The target is an RNase H family protein from Pseudomonas.

Target sequence: MNIENVTVFTDASFCPETKSAGGAFWARGDVERLSSSFPIHGIRQAHEAEIVTACKAILQMGDDEKIGALLRLGSRIRLVLVVDCLAVQDAFEGRMRGMAGIIKSHIDQVEALRNQHGFFLKINHVKAHKGTGSPRQWVNNWCDKEAKRQMREQRAQAVRS

Starting binder sequence: MSDEDDEEDEEEAEGESLAGLRARLERLLAEYNRIVNNIDSDEDFYELLDIFAQMMRVDRRIERAQ

Computed backbone of the complex, before any changes:
Amino acid sequence: MNIENVTVFTDASFCPETKSAGGAFWARGDVERLSSSFPIHGIRQAHEAEIVTACKAILQMGDDEKIGALLRLGSRIRLVLVVDCLAVQDAFEGRMRGMAGIIKSHIDQVEALRNQHGFFLKINHVKAHKGTGSPRQWVNNWCDKEAKRQMREQRAQAVRS
Amino acid sequence: MSDEDDEEDEEEAEGESLAGLRARLERLLAEYNRIVNNIDSDEDFYELLDIFAQMMRVDRRIERAQ
Repeated sequence: MNIENVTVFTDASFCPETKSAGGAFWARGDVERLSSSFPIHGIRQAHEAEIVTACKAILQMGDDEKIGALLRLGSRIRLVLVVDCLAVQDAFEGRMRGMAGIIKSHIDQVEALRNQHGFFLKINHVKAHKGTGSPRQWVNNWCDKEAKRQMREQRAQAVRS
Repeated sequence: MSDEDDEEDEEEAEGESLAGLRARLERLLAEYNRIVNNIDSDEDFYELLDIFAQMMRVDRRIERAQ
């Protein structure tokens, strides 16, 4: 039985002044695809936004009718999370000490989903470049724009209240 | 005149048929799975991004053709 790869790209946006944040993801398997964006609350640092975004992406995939059905196939599925933030990999692989409660809560929810369905999780960290190797990045551009939109909308709501 | 310029989509020379688009998607999926199963370096990551972008464009063309 062949394993189907479901690849997820994520991006986050964080405003240090207001602690407003947003996240977005784009995911695809052989046929099914999913993209979404969302606000992120209750974090204080940029790397926390990245970790929460990765977690929320996986959890939303689990809730999706089609991608979620794939994940329930368990050992026939490998979820590949591609990140340029080492903190995401460290958090999932147990190398992050002093993890904030909200971060640990999100990680625990993803681990519960994995234990429930049995799909593989592979985290591929690629070191960020200083603007070199800029291939066609429509997925990254969409994720960046959506994450920023969500952060800015949250920031605007905070000012109003 | 210029708002539907297709110079950025030279790959569309394959005729835009639904069958042609699906055949291109199959070839892209094969390359995607080869790369994703063997990511070892930054170069593999950038190849994956490029393949993903191409698949997105083909997916959108298939949606428009249906």

All structures and binding effects described here were predicted by computation, and none was measured.

## Variant 1: Leu25

Replacing binder Leu25 with Phe was predicted to destabilize the complex. The leucine, in helix 2, had only grazed target Arg28. The larger ring may have lacked room, but the variant could not be placed reliably on the target, so the cause stayed uncertain.

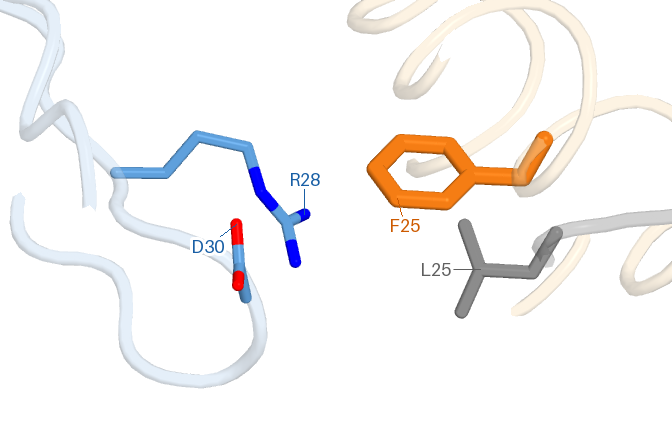
Leu25 to Phe near target Arg28 and Asp30, with the old side chain in gray, the new one in orange and target residues in blue. In every panel, a dashed line is a polar contact in that particular model; the text goes by what most predictions agree on, which may be fewer bonds.

## Variant 2: Met55

With Met55 to Gln in helix 3, the modelled interaction got weaker. Methionine had rested against target Arg28, and a polar amide may have suited the nonpolar stem of that arginine less well. No dependable binding geometry emerged to check this.

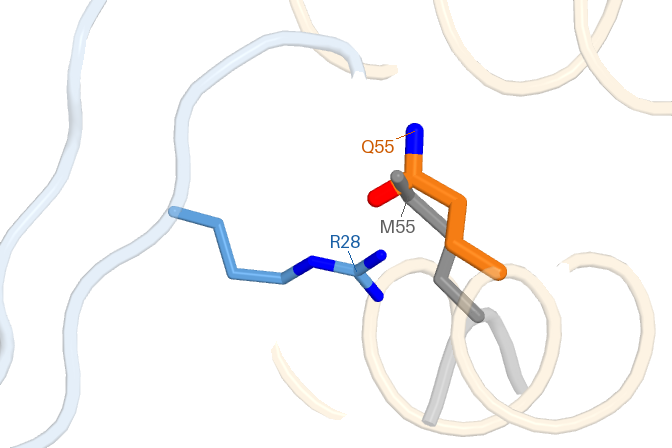
Met55 to Gln beside target Arg28.

## Variant 3: Leu29 and Leu48

Leu29 to Ile and Leu48 to Tyr together left predicted stability about the same. Ile29 loosened the contact with target Asp30, while position 48 traded packing on target Phe9 for packing and hydrogen bonding with Thr7. The binder shifted, gaining contacts along helix 3 but losing hydrogen bonds from its Tyr32 and Asn33, so gains and losses may have cancelled. Neither replacement was kept.

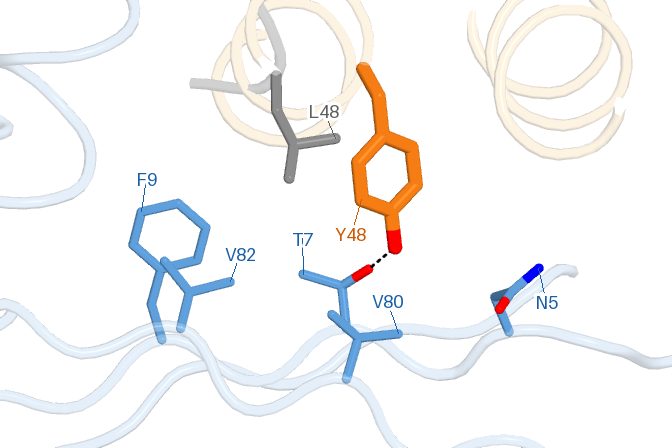
Leu48 to Tyr among target Asn5, Thr7, Phe9, Val80 and Val82.

## Variant 4: Asp42 and Glu63

The modelled interaction held steady with Asp42 to Thr and Glu63 to Asp, at opposite ends of helix 3. Thr42 gave up contacts with target Val126 and His129, suggesting that they were dispensable. Asp63, though shorter than glutamate, preserved the salt bridge to target Arg33.

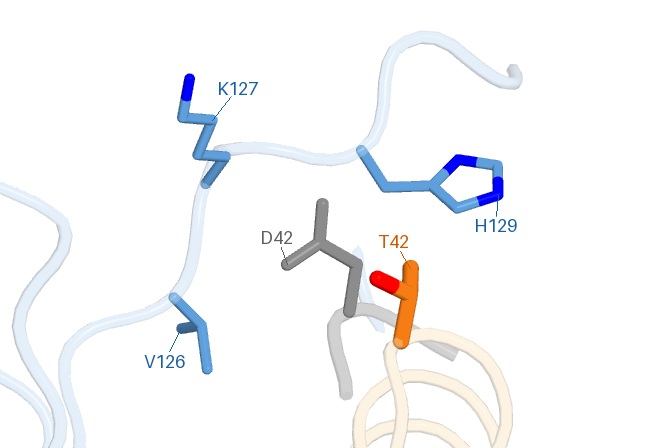
Asp42 to Thr near target Val126, Lys127 and His129.

## Variant 5: Arg57

Arg57 to Val made little difference to predicted stability. The short valine lost arginine's packing against target Trp138, and some helix 2 hydrogen bonds to the target disappeared. A new contact between binder Met56 and target Trp142 may have compensated.

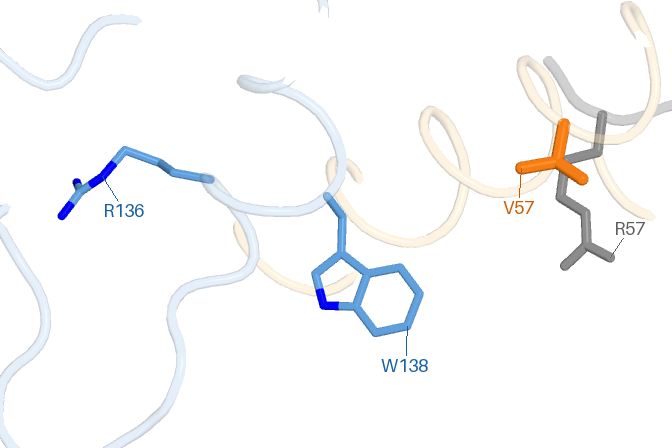
Arg57 to Val near target Arg136 and Trp138.

## Variant 6: Asp42 and Asp59

Combining Asp42 to Gln with Asp59 to Tyr was predicted to destabilize the complex. Asp42 had touched target Val126 and His129, while Asp59 had formed salt bridges with target Arg28 and Arg33. Removing the charge beside those arginines was a plausible cause, but the placement was unreliable and neither replacement was tried alone.

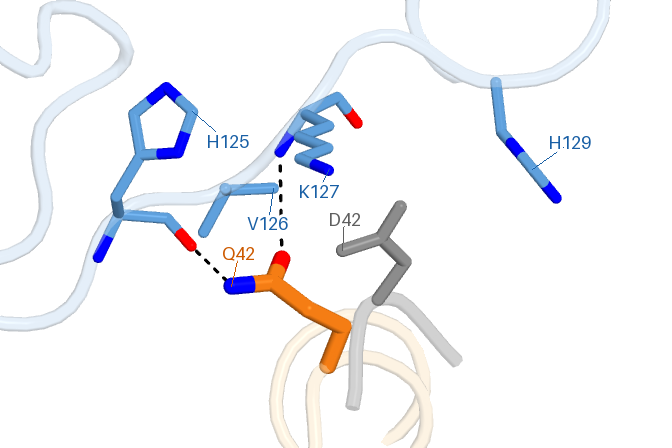
Asp42 to Gln near target His125, Val126, Lys127 and His129.

## Variant 7: Tyr32 and Asn33

The modelled interaction weakened with Tyr32 to Trp and Asn33 to Thr in helix 2. Tyr32 had hydrogen bonded to target Thr7 and the backbone of Asn5, Thr7 and Arg28, and binder Asn33 to target Asn5. Tryptophan lacks tyrosine's hydroxyl and threonine has less reach than asparagine, so either could have disrupted this network. No trustworthy pose resulted, and the starting design remained the current lead.

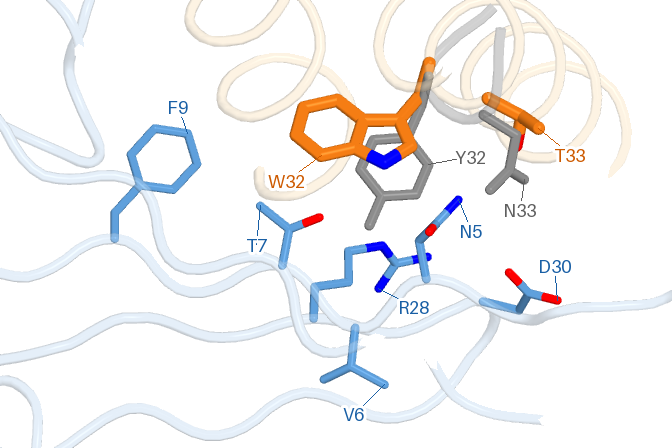
Tyr32 to Trp and Asn33 to Thr near target Asn5, Thr7, Arg28 and Asp30.

## Variant 8: Asp50

Asp50 to Tyr left the modelled interaction essentially unchanged. In helix 3, the ring lay against target Arg136, which aspartate had only brushed, but the added contact brought no evident benefit and the replacement was not kept.

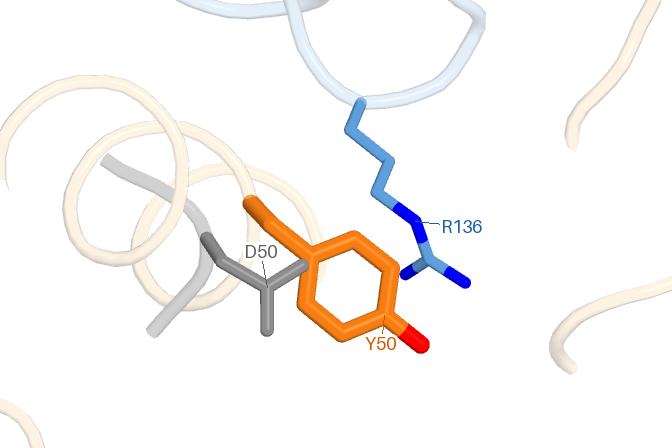
Asp50 to Tyr beside target Arg136.

## Variant 9: Ala53 and Met56

Ala53 to Gly together with Met56 to Ala was predicted to stabilize the complex. Ala56 kept the contact with target Trp26 and added Trp138, while Gly53 lightly touched target Trp138 and Val139. Binder Leu49 and Asp50 gained packing on target Asn140 and Arg136, respectively, although binder Asn33 lost its hydrogen bond. Smaller side chains may have let helix 3 settle closer, but neither replacement could be credited separately. This variant became the current lead.

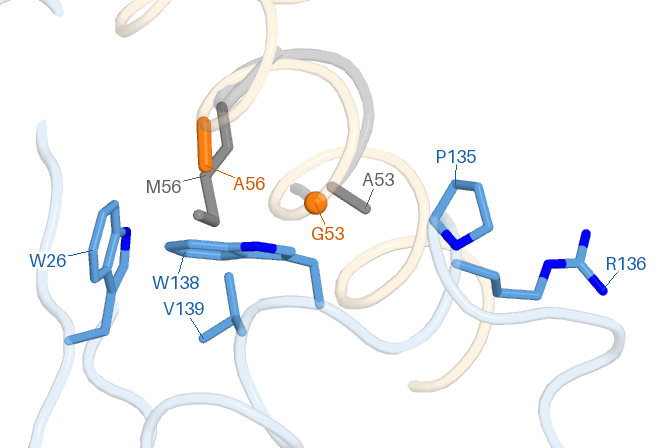
Met56 to Ala and Ala53 to Gly near target Trp26, Arg136, Trp138 and Val139.

## Variant 10: Asp5

Predicted stability hardly moved with binder Asp5 to Glu. This helix 1 position lost its salt bridge to target Lys145 and found no lasting substitute, suggesting that the pairing contributed little.

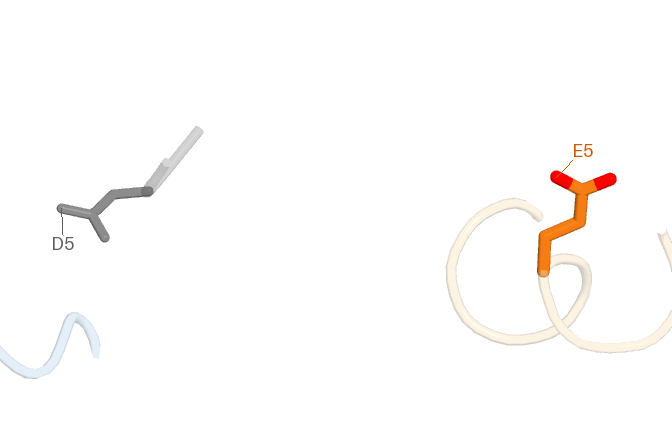
Asp5 to Glu, with the old binder laid onto the new pose and no target residue near enough to draw.

## Variant 11: Tyr46

After Tyr46 to Asp, the modelled interaction was about as strong as before. The helix 3 tyrosine had lain against target Val126, His129 and Lys130 and hydrogen bonded to the Ala128 backbone, whereas aspartate made no persistent contact. The contacts did not explain why this loss was tolerated.

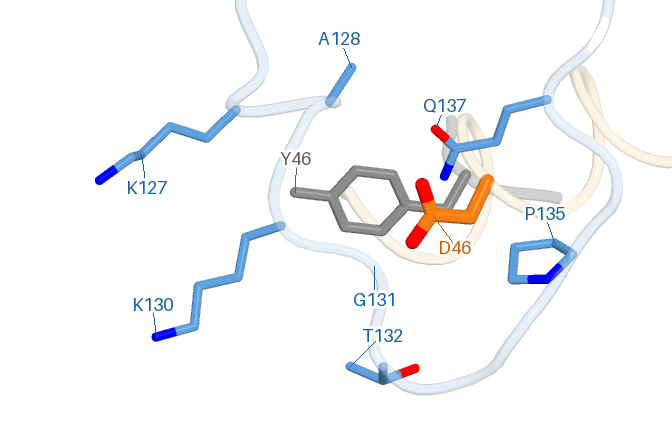
Tyr46 to Asp near target Lys127, Ala128 and Lys130.

## Variant 12: Val36 and Tyr46

Val36 to Ser with Tyr46 to Glu made the modelled interaction weaker. Position 36 exchanged packing on target Asn5 and Val80 for a backbone hydrogen bond to Arg78, and Glu46 exchanged tyrosine's contacts for a salt bridge to target Arg136. Binder Tyr32 and Leu49 also lost contacts. Since position 46 had tolerated aspartate, losing valine's nonpolar surface was the likelier cause, though it was not isolated.

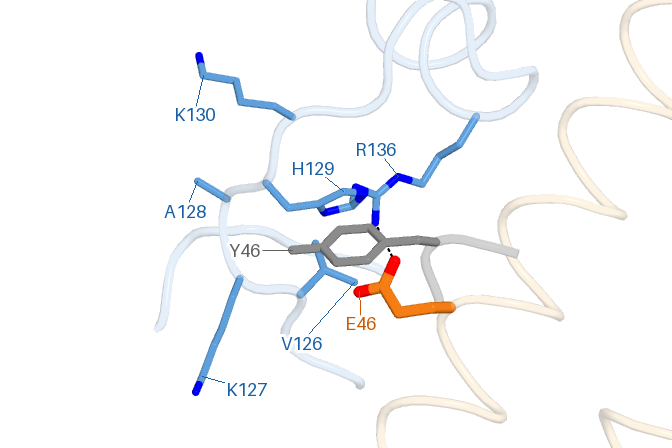
Tyr46 to Glu near target Val126, His129, Lys130 and Arg136.

## Variant 13: Glu8

Glu8 to Asn had no clear effect on predicted stability. The helix 1 glutamate had only skimmed target Pro135, so there was probably little to lose when asparagine made no steady contact. Binder Met55 also came away from target Arg28 without apparent cost.

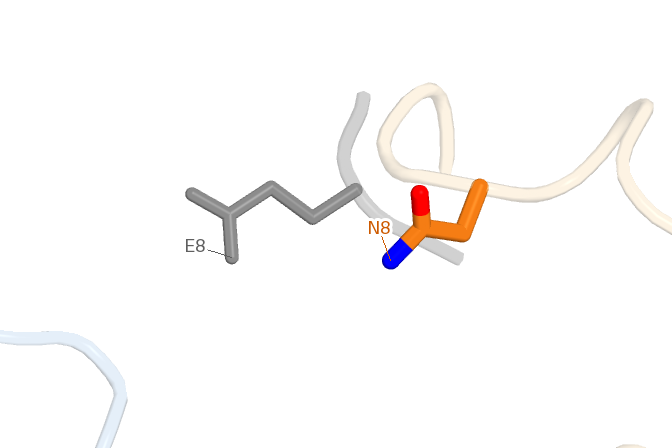
Glu8 to Asn, with the old binder superimposed on the new pose and no target residue close enough to show.

## Variant 14: Ile39 and Asp50

Ile39 to Trp and Asp50 to Glu left the modelled interaction much as it was. In the binder's loop, Trp39 packed against target Asn124, where isoleucine had merely grazed target Lys122. Glu50 reproduced aspartate's packing and salt bridge with target Arg136, so it probably added little. The current lead was still variant 9.

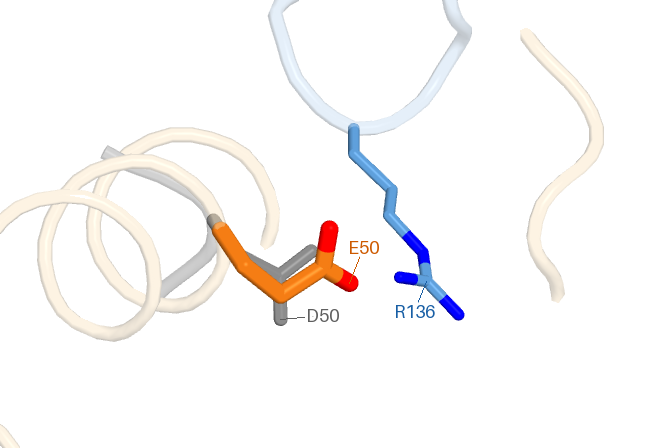
Asp50 to Glu beside target Arg136.

## Variant 15: Leu48

On its own, Leu48 to Tyr was predicted to stabilize the complex. Leucine had packed on target Phe9, whereas tyrosine lay against target Thr7 and Val82 and hydrogen bonded to Thr7. A ring with a polar tip apparently suited this mixed surface. Binder Arg57 and Asp59 gained packing, while Val36, Phe45 and Leu49 lost some.

In variant 3, the benefit may have been masked by Ile29, or may have required the smaller residues at 53 and 56. Tyr48 was carried into the current lead.

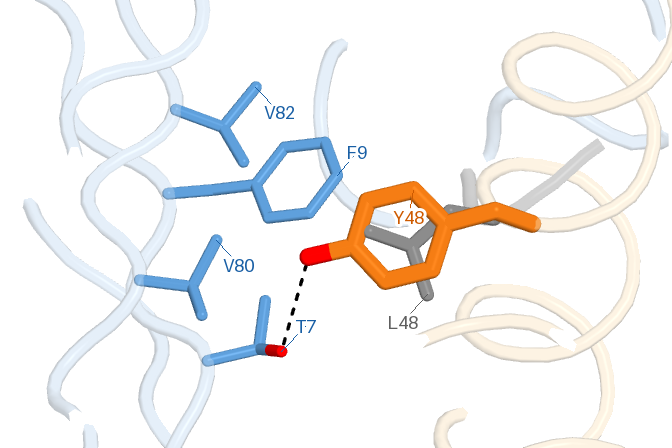
Leu48 to Tyr among target Thr7, Phe9, Val80 and Val82.

## Variant 16: Arg57

The modelled interaction got stronger with Arg57 to Met. Methionine retained the packing on target Trp138 and added Pro135. Its long, uncharged side chain probably suited these nonpolar rings, whereas valine, tried on the starting design, may have been too short. The replacement was kept.

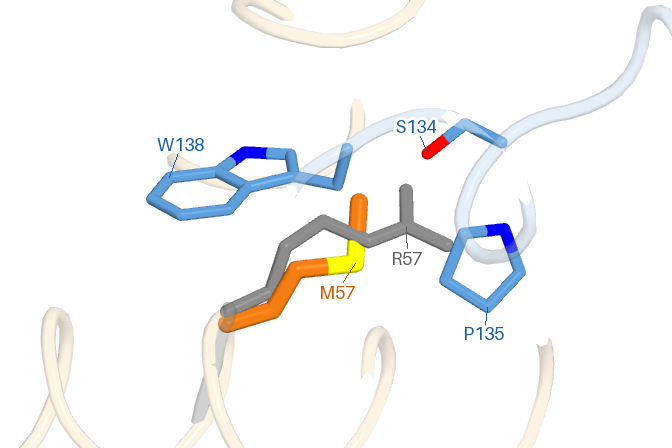
Arg57 to Met near target Ser134, Pro135 and Trp138.

## The final design and the target's preferences

Variant 16 was the best overall, with a far stronger modelled interaction than the starting design. It carried Leu48 to Tyr, Ala53 to Gly, Met56 to Ala and Arg57 to Met, all in helix 3.

Final binder sequence: MSDEDDEEDEEEAEGESLAGLRARLERLLAEYNRIVNNIDSDEDFYEYLDIFGQMAMVDRRIERAQ

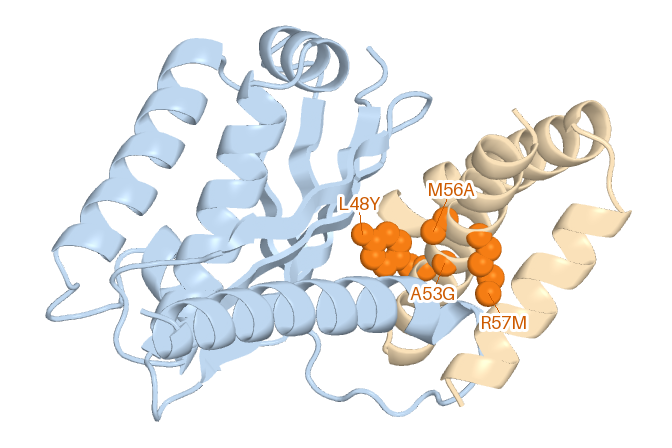
The final complex, with the target in pale blue, the binder in pale orange and side chains that differ from the start as orange spheres.

The predictions favored an interface carried by helices 2 and 3. Binder Tyr32 and Tyr48 offered rings with hydroxyls to target Thr7, while binder Phe52, never varied, spanned target Thr7, Phe9, Trp26, Arg28 and Val139. Small residues at binder 53 and 56 were favored as a pair near target Trp26 and Trp138, as was a long nonpolar side chain at 57 against target Pro135 and Trp138. Acidic residues at binder 59 and 63 complemented target Arg28 and Arg33.

Binder positions 5, 8, 39, 42, 46 and 50 each tolerated some change without predicted gain. The predictions argued against Phe at 25 and Gln at 55, and against the pairs Gln42 with Tyr59, Trp32 with Thr33, and Ser36 with Glu46. Although those pairs left individual causes unresolved, they favored keeping the hydrogen bonding side chains at 32 and 33, a compact nonpolar residue at 36 and the negative charge at 59.